# Fitting a minibinder to a Bacillus ABC system component

The site on this target, the middle component of a three-component ABC system from an unclassified Bacillus, poses a problem of mixed chemistry. Aliphatic and aromatic side chains lie among amides, histidines and charges, and a binder has to cover the greasy groups without stranding the polar ones away from water. Our binder has 65 residues and three helices. Every binding outcome and contact here is inferred from computed structures, and nothing is measured.

Target sequence: MSIKHIENLSLNPFFCSHILHHFLSGCNSKNAHISVMYLVLPFVFYQDTRTILVKANKKSDIYSVFFDKKENRVSLVGMQERIEFFWEYTNQSLIVGHNEEKFFVDKKITAINVVDYKQMKNIQIREYFRAAHYLGIILSKYDFKDVFIKLGVTIV

Starting binder: MIKLPPSIYENLKEGDELFNYLLNNDDIDEEEEEEILEEIFKGFKKFKLTGIVKKIEKYAKEDLK

Structure prediction before any mutation:
């Protein structure tokens, strides 16, 4: 797929459900509190945070990736607005992923199976899945309430 | 547990099947790809998911207070 096709995919809830699936596959227990799912699309679709996440590794945490470097902290400006922008798409993607048995939706979202971003041959799509995977590694190191406090955001 | 109405299941399944066809086939030309994407978007916009969404949103909000 070309760059133009990835732009056409970005608001497609079927594509976004794959992104959520890769996020859960990155989480250490393969699950996350449902509130955390609303952070995934804002981090992955915004180029500055996506670029930071694709360079992460399994030992990365929220401080080493975002807070310790001034230029990376700037990527978090506007995150609350991005949560609100992607809100409906996250809802739709949760429903699609649940229906297609990618993950089980309750208060805790649990992956039914694990996916590997390295299997995606399209380089641009793989970067989205890789960013989601490493976001899962990073955010699952903390209690979900602490994630929202550290990022200075909430669910309205 | 989130429960989906039966009619929503079938329509979401069709959309997902079309999208997975797109992901798994390298030999689809650009014109065919655009037609498939347009059909997926058109089919999905017909859904009214208000009740299910309200339940999901309640779950997301109640533990952050």
């Amino acid at each position: 797929m070309s760059i133009k096709h990835i732009e056409n995919l970005s608001l497609n809830p079927f594509f976004c459900s794959h992104i959520l699936h890769h996020f859960l596959s990155g989480c250490n227990s393969k699950n996350a509190h449902i509130s955390v799912m609303y952070l995934v699309l804002p981090f992955v679709f915004y180029q500055d945070t996506r670029t930071i996440l694709v360079k992460a590794n399994k030992k990365s945490d929220i401080y080493s990736v975002f807070f310790d470097k001034k230029e990376n902290r700037v990527s978090l400006v506007g995150m609350q607005e991005r949560i609100e922008f992607f809100w409906e798409y996250t809802n739709q993607s949760l429903i699609v992923g649940h229906n297609e048995e990618k993950f089980f939706v309750d208060k805790k979202i649990t992956a039914i199976n694990v996916v590997d971003y390295k299997q995606m041959k399209n380089i641009q799509i793989r970067e989205y899945f890789r960013a989601a995977h490493y976001l899962g590694i990073i955010l699952s190191k903390y209690d979900f309430k602490d994630v929202f406090i550290k990022l200075g955001v909430t669910i309205v | 547990m989130i429960k989906l109405p039966p009619s929503i299941y079938e329509n979401l399944k069709e959309g997902d099947e079309l999208f997975n066809y797109l992901l798994n086939n390298d030999d689809i030309d650009e014109e065919e790809e655009e037609e498939i994407l347009e059909e997926i978007f058109k089919g999905f916009k017909k859904f009214k998911l208000t009740g299910i969404v309200k339940k999901i949103e309640k779950y997301a909000k109640e533990d952050l207070k």

Each mutant is compared with the parent, the best design so far. Swaps are always in the binder, and residues belong to the binder unless marked as the target's.

## Around the target's Phe14 and Trp87

Swapping leucine 23 to glutamate, isoleucine 40 to histidine, phenylalanine 41 to methionine and phenylalanine 44 to threonine is predicted to disfavor binding. In the parent, Leu23 of helix 1 rests on target His18, while in helix 2 Ile40 meets target Phe14, Phe41 meets target Asn12, and Phe44 covers target Pro13, Phe14, Gln92 and Val96. The mutant cannot be placed reliably. Losing so much nonpolar surface is a plausible cause, though no single swap can be blamed.

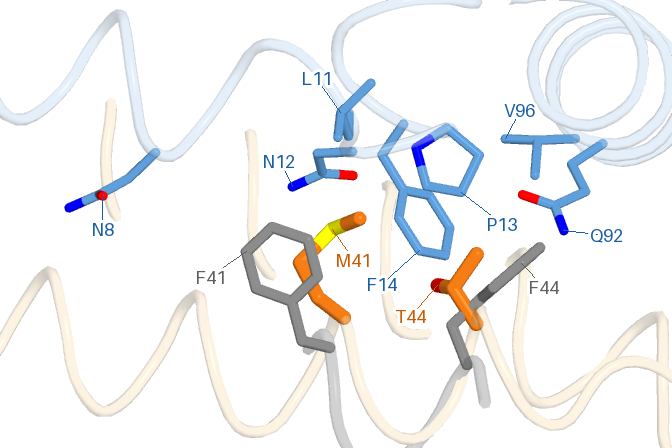
Phenylalanine 44 to threonine and phenylalanine 41 to methionine, overlaid on the parent's pose, with old side chains gray, new ones orange, and target residues including Asn12, Pro13 and Phe14 blue. In every panel, a dashed line is a polar contact in that particular model; the text goes by what most predictions agree on, which may be fewer bonds.

With isoleucine 2 to histidine, leucine 4 to isoleucine and glutamate 57 to serine, predicted affinity goes down. The parent's opening loop lays Ile2 on target Val105 and Leu4 on target Ile95 and Asn99, while Glu57 in helix 3 hydrogen-bonds to target Trp87 and Asn91. Serine may be too short to reach those partners, but the mutant's placement is too uncertain to check.

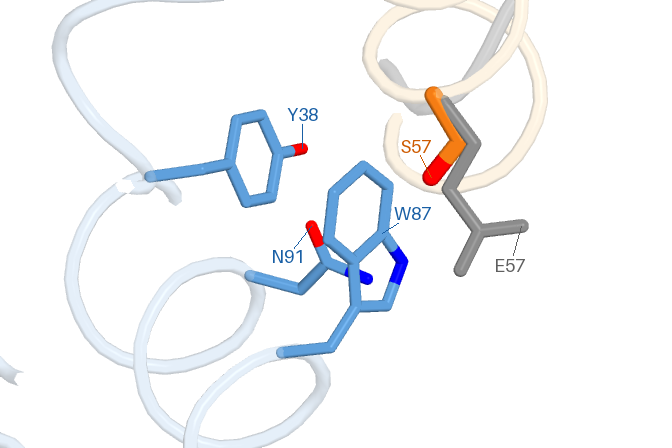
Glutamate 57 to serine, beside target Tyr38, Trp87 and Asn91.

In silico, the affinity of the alanine 60 to glutamate mutant declines relative to the parent. Ala60 faces target Tyr38 from helix 3. No dependable complex emerges, perhaps because a carboxylate in this sheltered spot must shed water with little in return. The starting design remains the parent.

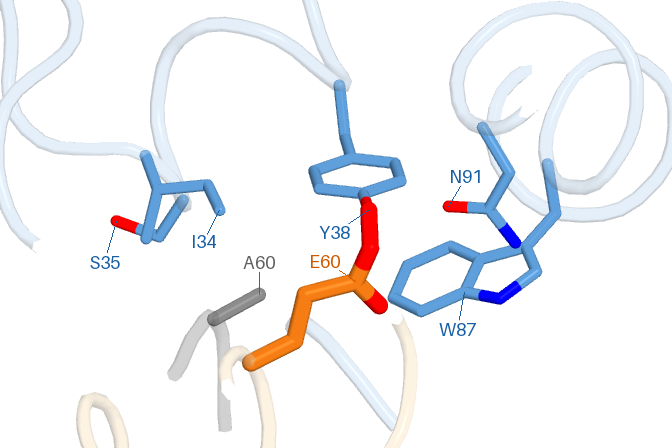
Alanine 60 to glutamate, among target Ile34, Tyr38 and Trp87.

## Target Asn99 and the surface under helix 3

Tyrosine 9 to serine is a large predicted gain for binding. Near the start of helix 1, Tyr9 leans on target Asn99 and hydrogen-bonds to it through the backbone. Serine keeps the backbone bond and replaces the packing with a side-chain hydrogen bond. A hydroxyl held close to the backbone apparently suits this amide better than a bulky ring does. This mutant becomes the parent.

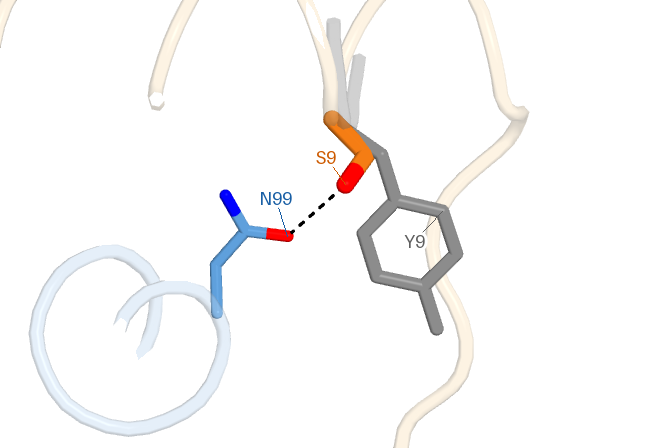
Tyrosine 9 to serine, next to target Asn99.

With leucine 12 to asparagine, glutamate 33 to leucine, isoleucine 56 to phenylalanine and leucine 64 to phenylalanine, the complex is expected to be far less tight than the parent's. Before the swaps, Leu12 touches target Phe14 and Asn99, and Glu33 hydrogen-bonds to target His5. Ile56 fits against target Ile34, Leu94 and Ile95, and Leu64 against a patch including target Phe144 and Ile155. The mutant has no trustworthy placement, so a lost bond at 33 and crowding at 56 are only possibilities.

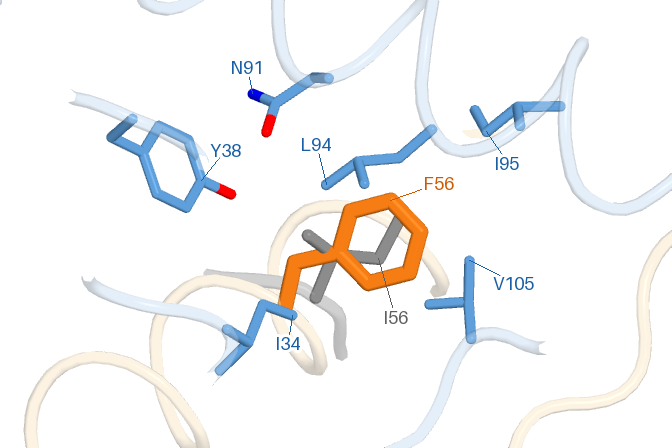
Isoleucine 56 to phenylalanine, facing target Ile34, Leu94 and Ile95.

Alanine 60 to leucine favors binding in the prediction. Where alanine reaches only target Tyr38, leucine also reaches target Ile34, Ser35, Trp87 and Ile155. Nearby Glu57 and Lys61 give up some packing, while distant Asp26 and Glu33 gain hydrogen bonds to the target's N-terminal backbone. Together with the glutamate result, this suggests a hollow with room for a larger side chain, provided it is nonpolar. Leu60 is carried forward.

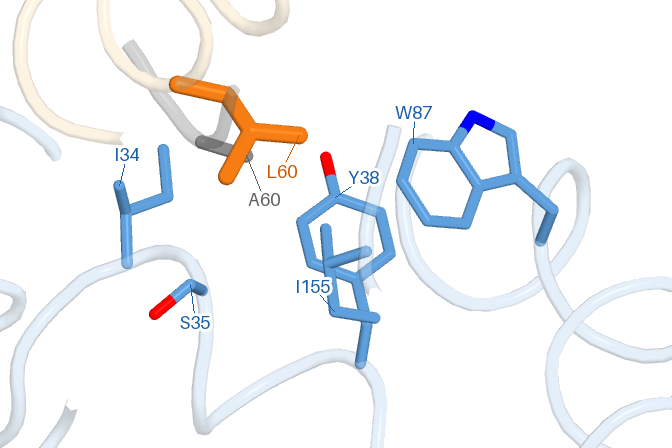
Alanine 60 to leucine, with target Ile34, Ser35, Tyr38, Trp87 and Ile155.

## The opening loop and helix 1

For methionine 1 to glycine, leucine 22 to valine and isoleucine 52 to alanine, predicted affinity goes up. Position 1 trades packing on target Phe104 for a backbone hydrogen bond to target Asp106, which glycine's flexibility may permit. Val22 settles against target Met1, which leucine only grazes, and Ala52 still touches target Ile95. Ile2 also picks up target Ile95, and Leu12 target Phe14. The credit cannot be divided, and all three swaps enter the parent.

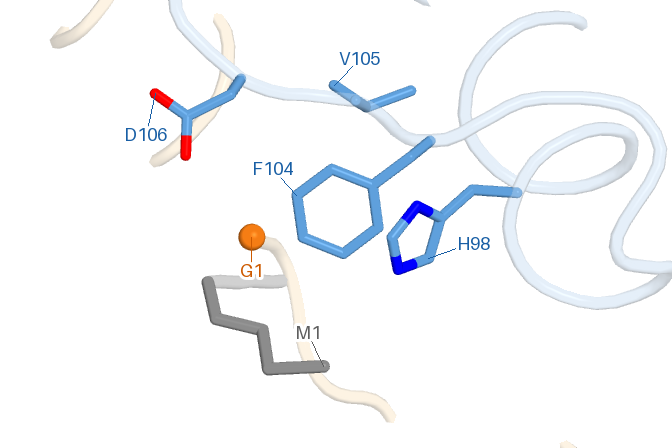
Methionine 1 to glycine, near target His98, Phe104, Val105 and Asp106.

After leucine 4 to phenylalanine, lysine 13 to arginine, aspartate 16 to glutamate and glutamate 30 to phenylalanine, computed affinity declines sharply. Phe4 keeps leucine's partners, and Glu16 retains the salt bridge to target Lys102 while adding a hydrogen bond to target His18. However, position 13 loses packing on target Glu100, position 30 shifts from target Ser2 to Lys4, and the contacts just gained by Gly1, Ile2 and Leu12 disappear. A new hydrogen bond need not improve the whole interface.

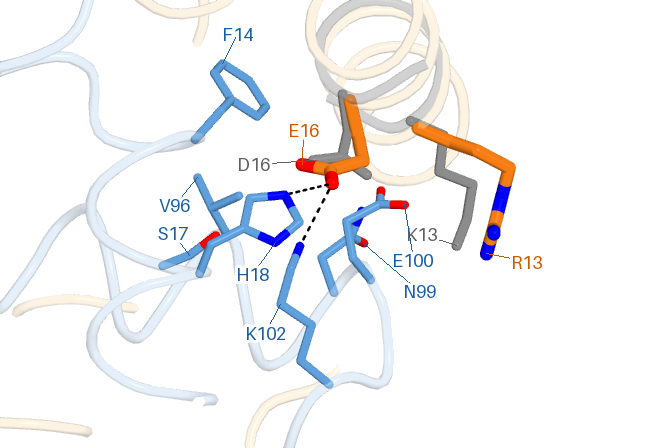
Aspartate 16 to glutamate and lysine 13 to arginine, near target His18, Glu100 and Lys102.

Combining leucine 12 to arginine, lysine 13 to alanine, glutamate 34 to phenylalanine and isoleucine 56 to leucine is a large predicted loss for binding. In the parent, Leu12 lies on target Phe14 and Asn99, Lys13 on target Glu100, and Ile56 on target Leu94 and Ile95, while Glu34 just brushes target His5. The mutant finds no convincing fit. A charge beside target Phe14 or altered branching at 56 could be responsible.

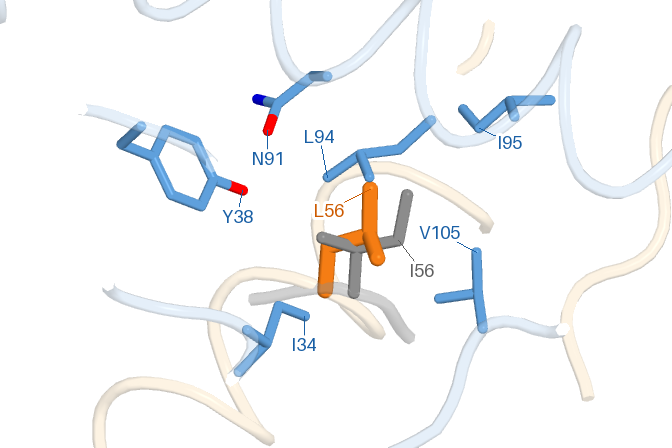
Isoleucine 56 to leucine, facing target Ile34, Leu94 and Ile95.

## Helix 2 and the target's N-terminus

The glutamate 33 to glutamine mutant is modelled as binding far less tightly than the parent. Glu33 lies against target Met1 and His5, hydrogen-bonding to that histidine and to the backbone of target Ser2. Glutamine keeps only a glancing touch on target His5. Because the side chains are nearly the same size, the likely difference is the carboxylate, a stronger hydrogen-bond acceptor than the neutral amide.

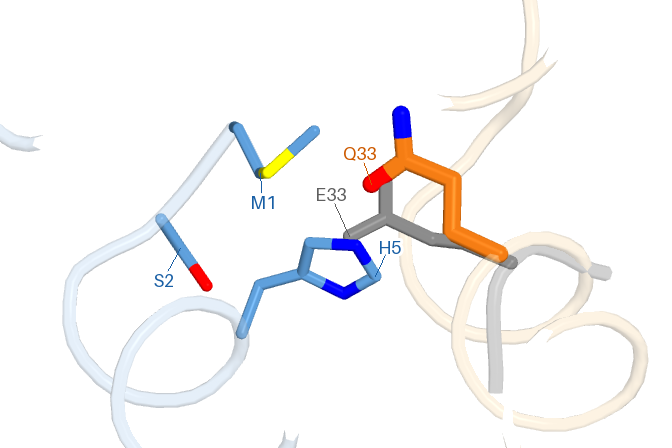
Glutamate 33 to glutamine, beside target Met1, Ser2 and His5.

Together, glutamate 33 to aspartate, glutamate 34 to lysine, isoleucine 40 to tyrosine and glutamate 62 to aspartate are predicted to strongly disfavor binding. The mutant's position is unresolved, so we must reason from the parent. Aspartate keeps the charge but shortens the reach, which may break the bonds at 33 and the salt bridge from 62 to target Lys107. Lys34 reverses a charge near target His5, and Tyr40 adds bulk beside target Phe14.

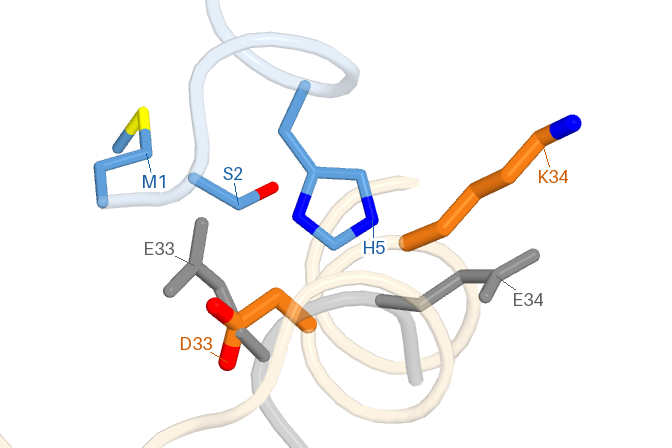
Glutamate 33 to aspartate and glutamate 34 to lysine, overlaid on the parent's pose near target Met1, Ser2 and His5.

## The binder's ends and the surroundings of target Phe14

With lysine 3 to threonine, tyrosine 59 to leucine and leucine 64 to phenylalanine, predicted affinity goes down. Position 3 has no consistent partner either way. In helix 3, Leu59 keeps target Asp106 and exchanges target Lys107 for Ile34, while Phe64 extends beyond target Ile155 to Ser35, Phe144 and Phe148. Meanwhile Gly1 and Asp26 lose their hydrogen bonds to the target, which may help offset the added packing.

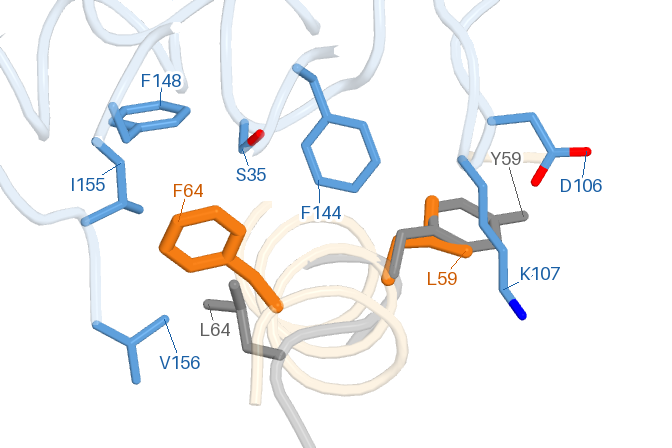
Tyrosine 59 to leucine and leucine 64 to phenylalanine, with target Asp106, Lys107, Phe144, Phe148 and Ile155.

In silico, aspartate 16 to methionine leaves affinity about on par with the parent. Both side chains touch target Phe14 and Glu100. Methionine forfeits the salt bridge to target Lys102 but also removes a negative charge from beside target Glu100, and these effects may roughly cancel. The parent stays as it is.

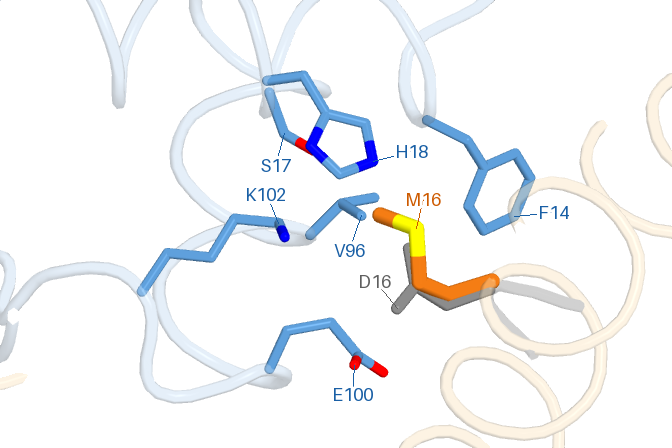
Aspartate 16 to methionine, near target Phe14, Glu100 and Lys102.

The set of isoleucine 2 to leucine, glutamate 34 to glutamine, leucine 49 to asparagine and leucine 64 to glutamine is a large computed loss for binding. Positions 2, 34 and 49 keep their partners, Gln64 hydrogen-bonds to the backbone of target Ile155 and Val156, and Val53 leaves target Asn91. These contacts hardly explain so steep a fall. One possibility is that amides are poor substitutes for leucines against target Ile95 and Ile155.

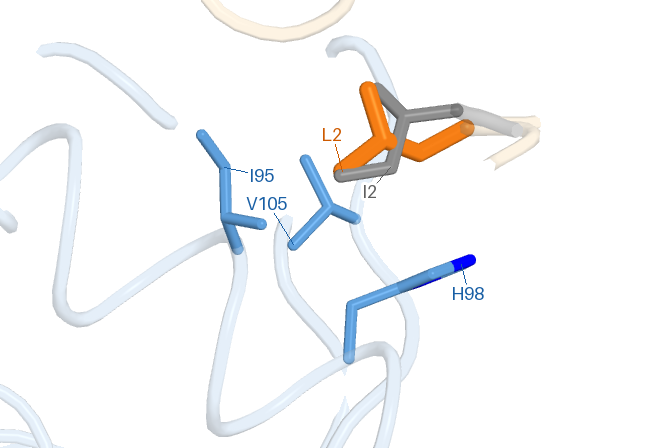
Isoleucine 2 to leucine, against target Ile95, His98 and Val105.

With phenylalanine 44 to leucine, the complex is predicted to be much weaker than the parent's. From helix 2, the ring spans target Pro13, Phe14 and Gln92, whereas leucine reaches only the proline. Leu12 also loses target Phe14, and hydrogen bonds from Gly1 and Asp26 vanish. Being nonpolar seems insufficient here without the ring's breadth.

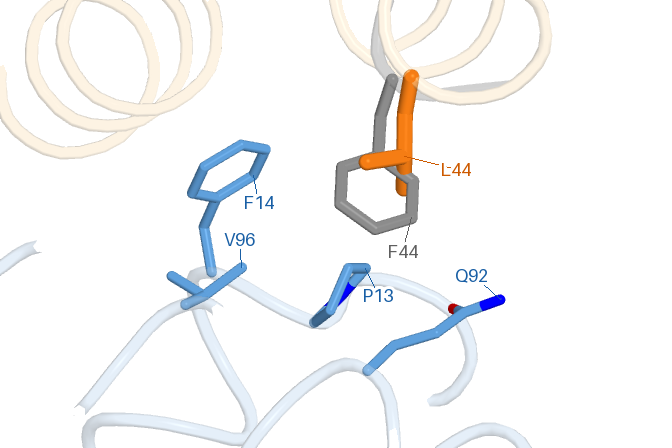
Phenylalanine 44 to leucine, with target Pro13, Phe14, Gln92 and Val96.

Swapping glycine 15 to leucine, aspartate 16 to methionine, alanine 52 to valine and tyrosine 59 to leucine is predicted to favor binding. Leu15 rests on target Phe14, which glycine scarcely reaches, and Met16 touches target His18 as well as Phe14 and Glu100. Val52 stays on target Ile95 and Leu59 on target Asp106, although Gly1 and Lys13 lose backbone hydrogen bonds. Since Met16 alone is neutral, the gain presumably needs other members of the set, perhaps through better cover of target Phe14 or a steadier helix without glycine. All four swaps are kept.

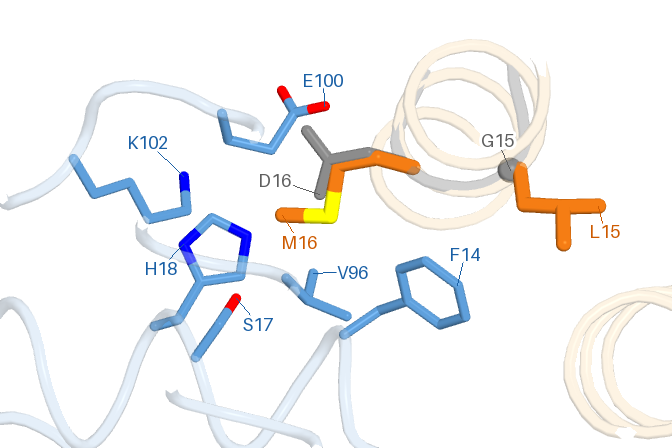
Aspartate 16 to methionine and glycine 15 to leucine, near target Phe14, His18 and Glu100.

For lysine 13 to serine, predicted affinity stays about the same. Lys13 now leans on target Asn99, whereas serine hydrogen-bonds to target Asn99 and Glu100. Such bonds compete with water and may only repay the lost packing. The parent keeps its lysine.

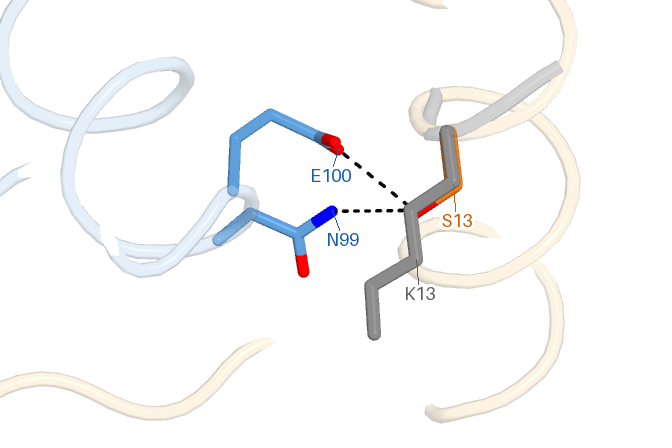
Lysine 13 to serine, beside target Asn99 and Glu100.

## The interface as a whole

The best design, predicted to bind far better than the start, differs from it by Gly1, Ser9, Leu15, Met16, Val22, Val52, Leu59 and Leu60.

Final binder: GIKLPPSISENLKELMELFNYVLNNDDIDEEEEEEILEEIFKGFKKFKLTGVVKKIEKLLKEDLK

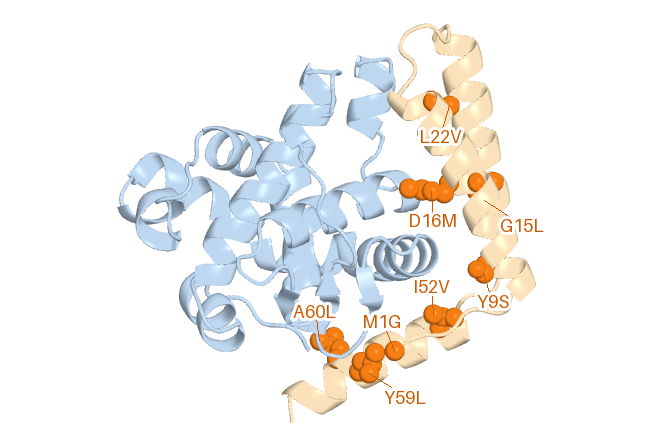
The final complex, with the target pale blue, the binder pale orange and side chains that differ from the start as orange spheres.

The predictions favor nonpolar cover around target Phe14, supplied by positions 12, 15, 16, 19 and 40 and a broad aromatic ring at 44. They also favor a leucine-sized nonpolar group at 60, beside target Tyr38 and Trp87. Aliphatic residues at 2, 4, 49, 52 and 56 surround target Ile95, though none is tested alone. Among polar contacts, the clearest preferences are a small hydroxyl at 9 for target Asn99 and glutamate at 33 for target Ser2 and His5. Glu57, bonded to target Trp87 and Asn91, and Glu62, paired with target Lys107, look worth keeping on the weaker evidence of combined swaps.

The predictions argue against a negative charge at 60, a neutral amide at 33 and a smaller side chain at 44, and more tentatively against polar replacements in the greasy patches or reshaping Ile56. Positions 13 and 16 appear more forgiving, but elsewhere even a conservative-looking swap can be costly.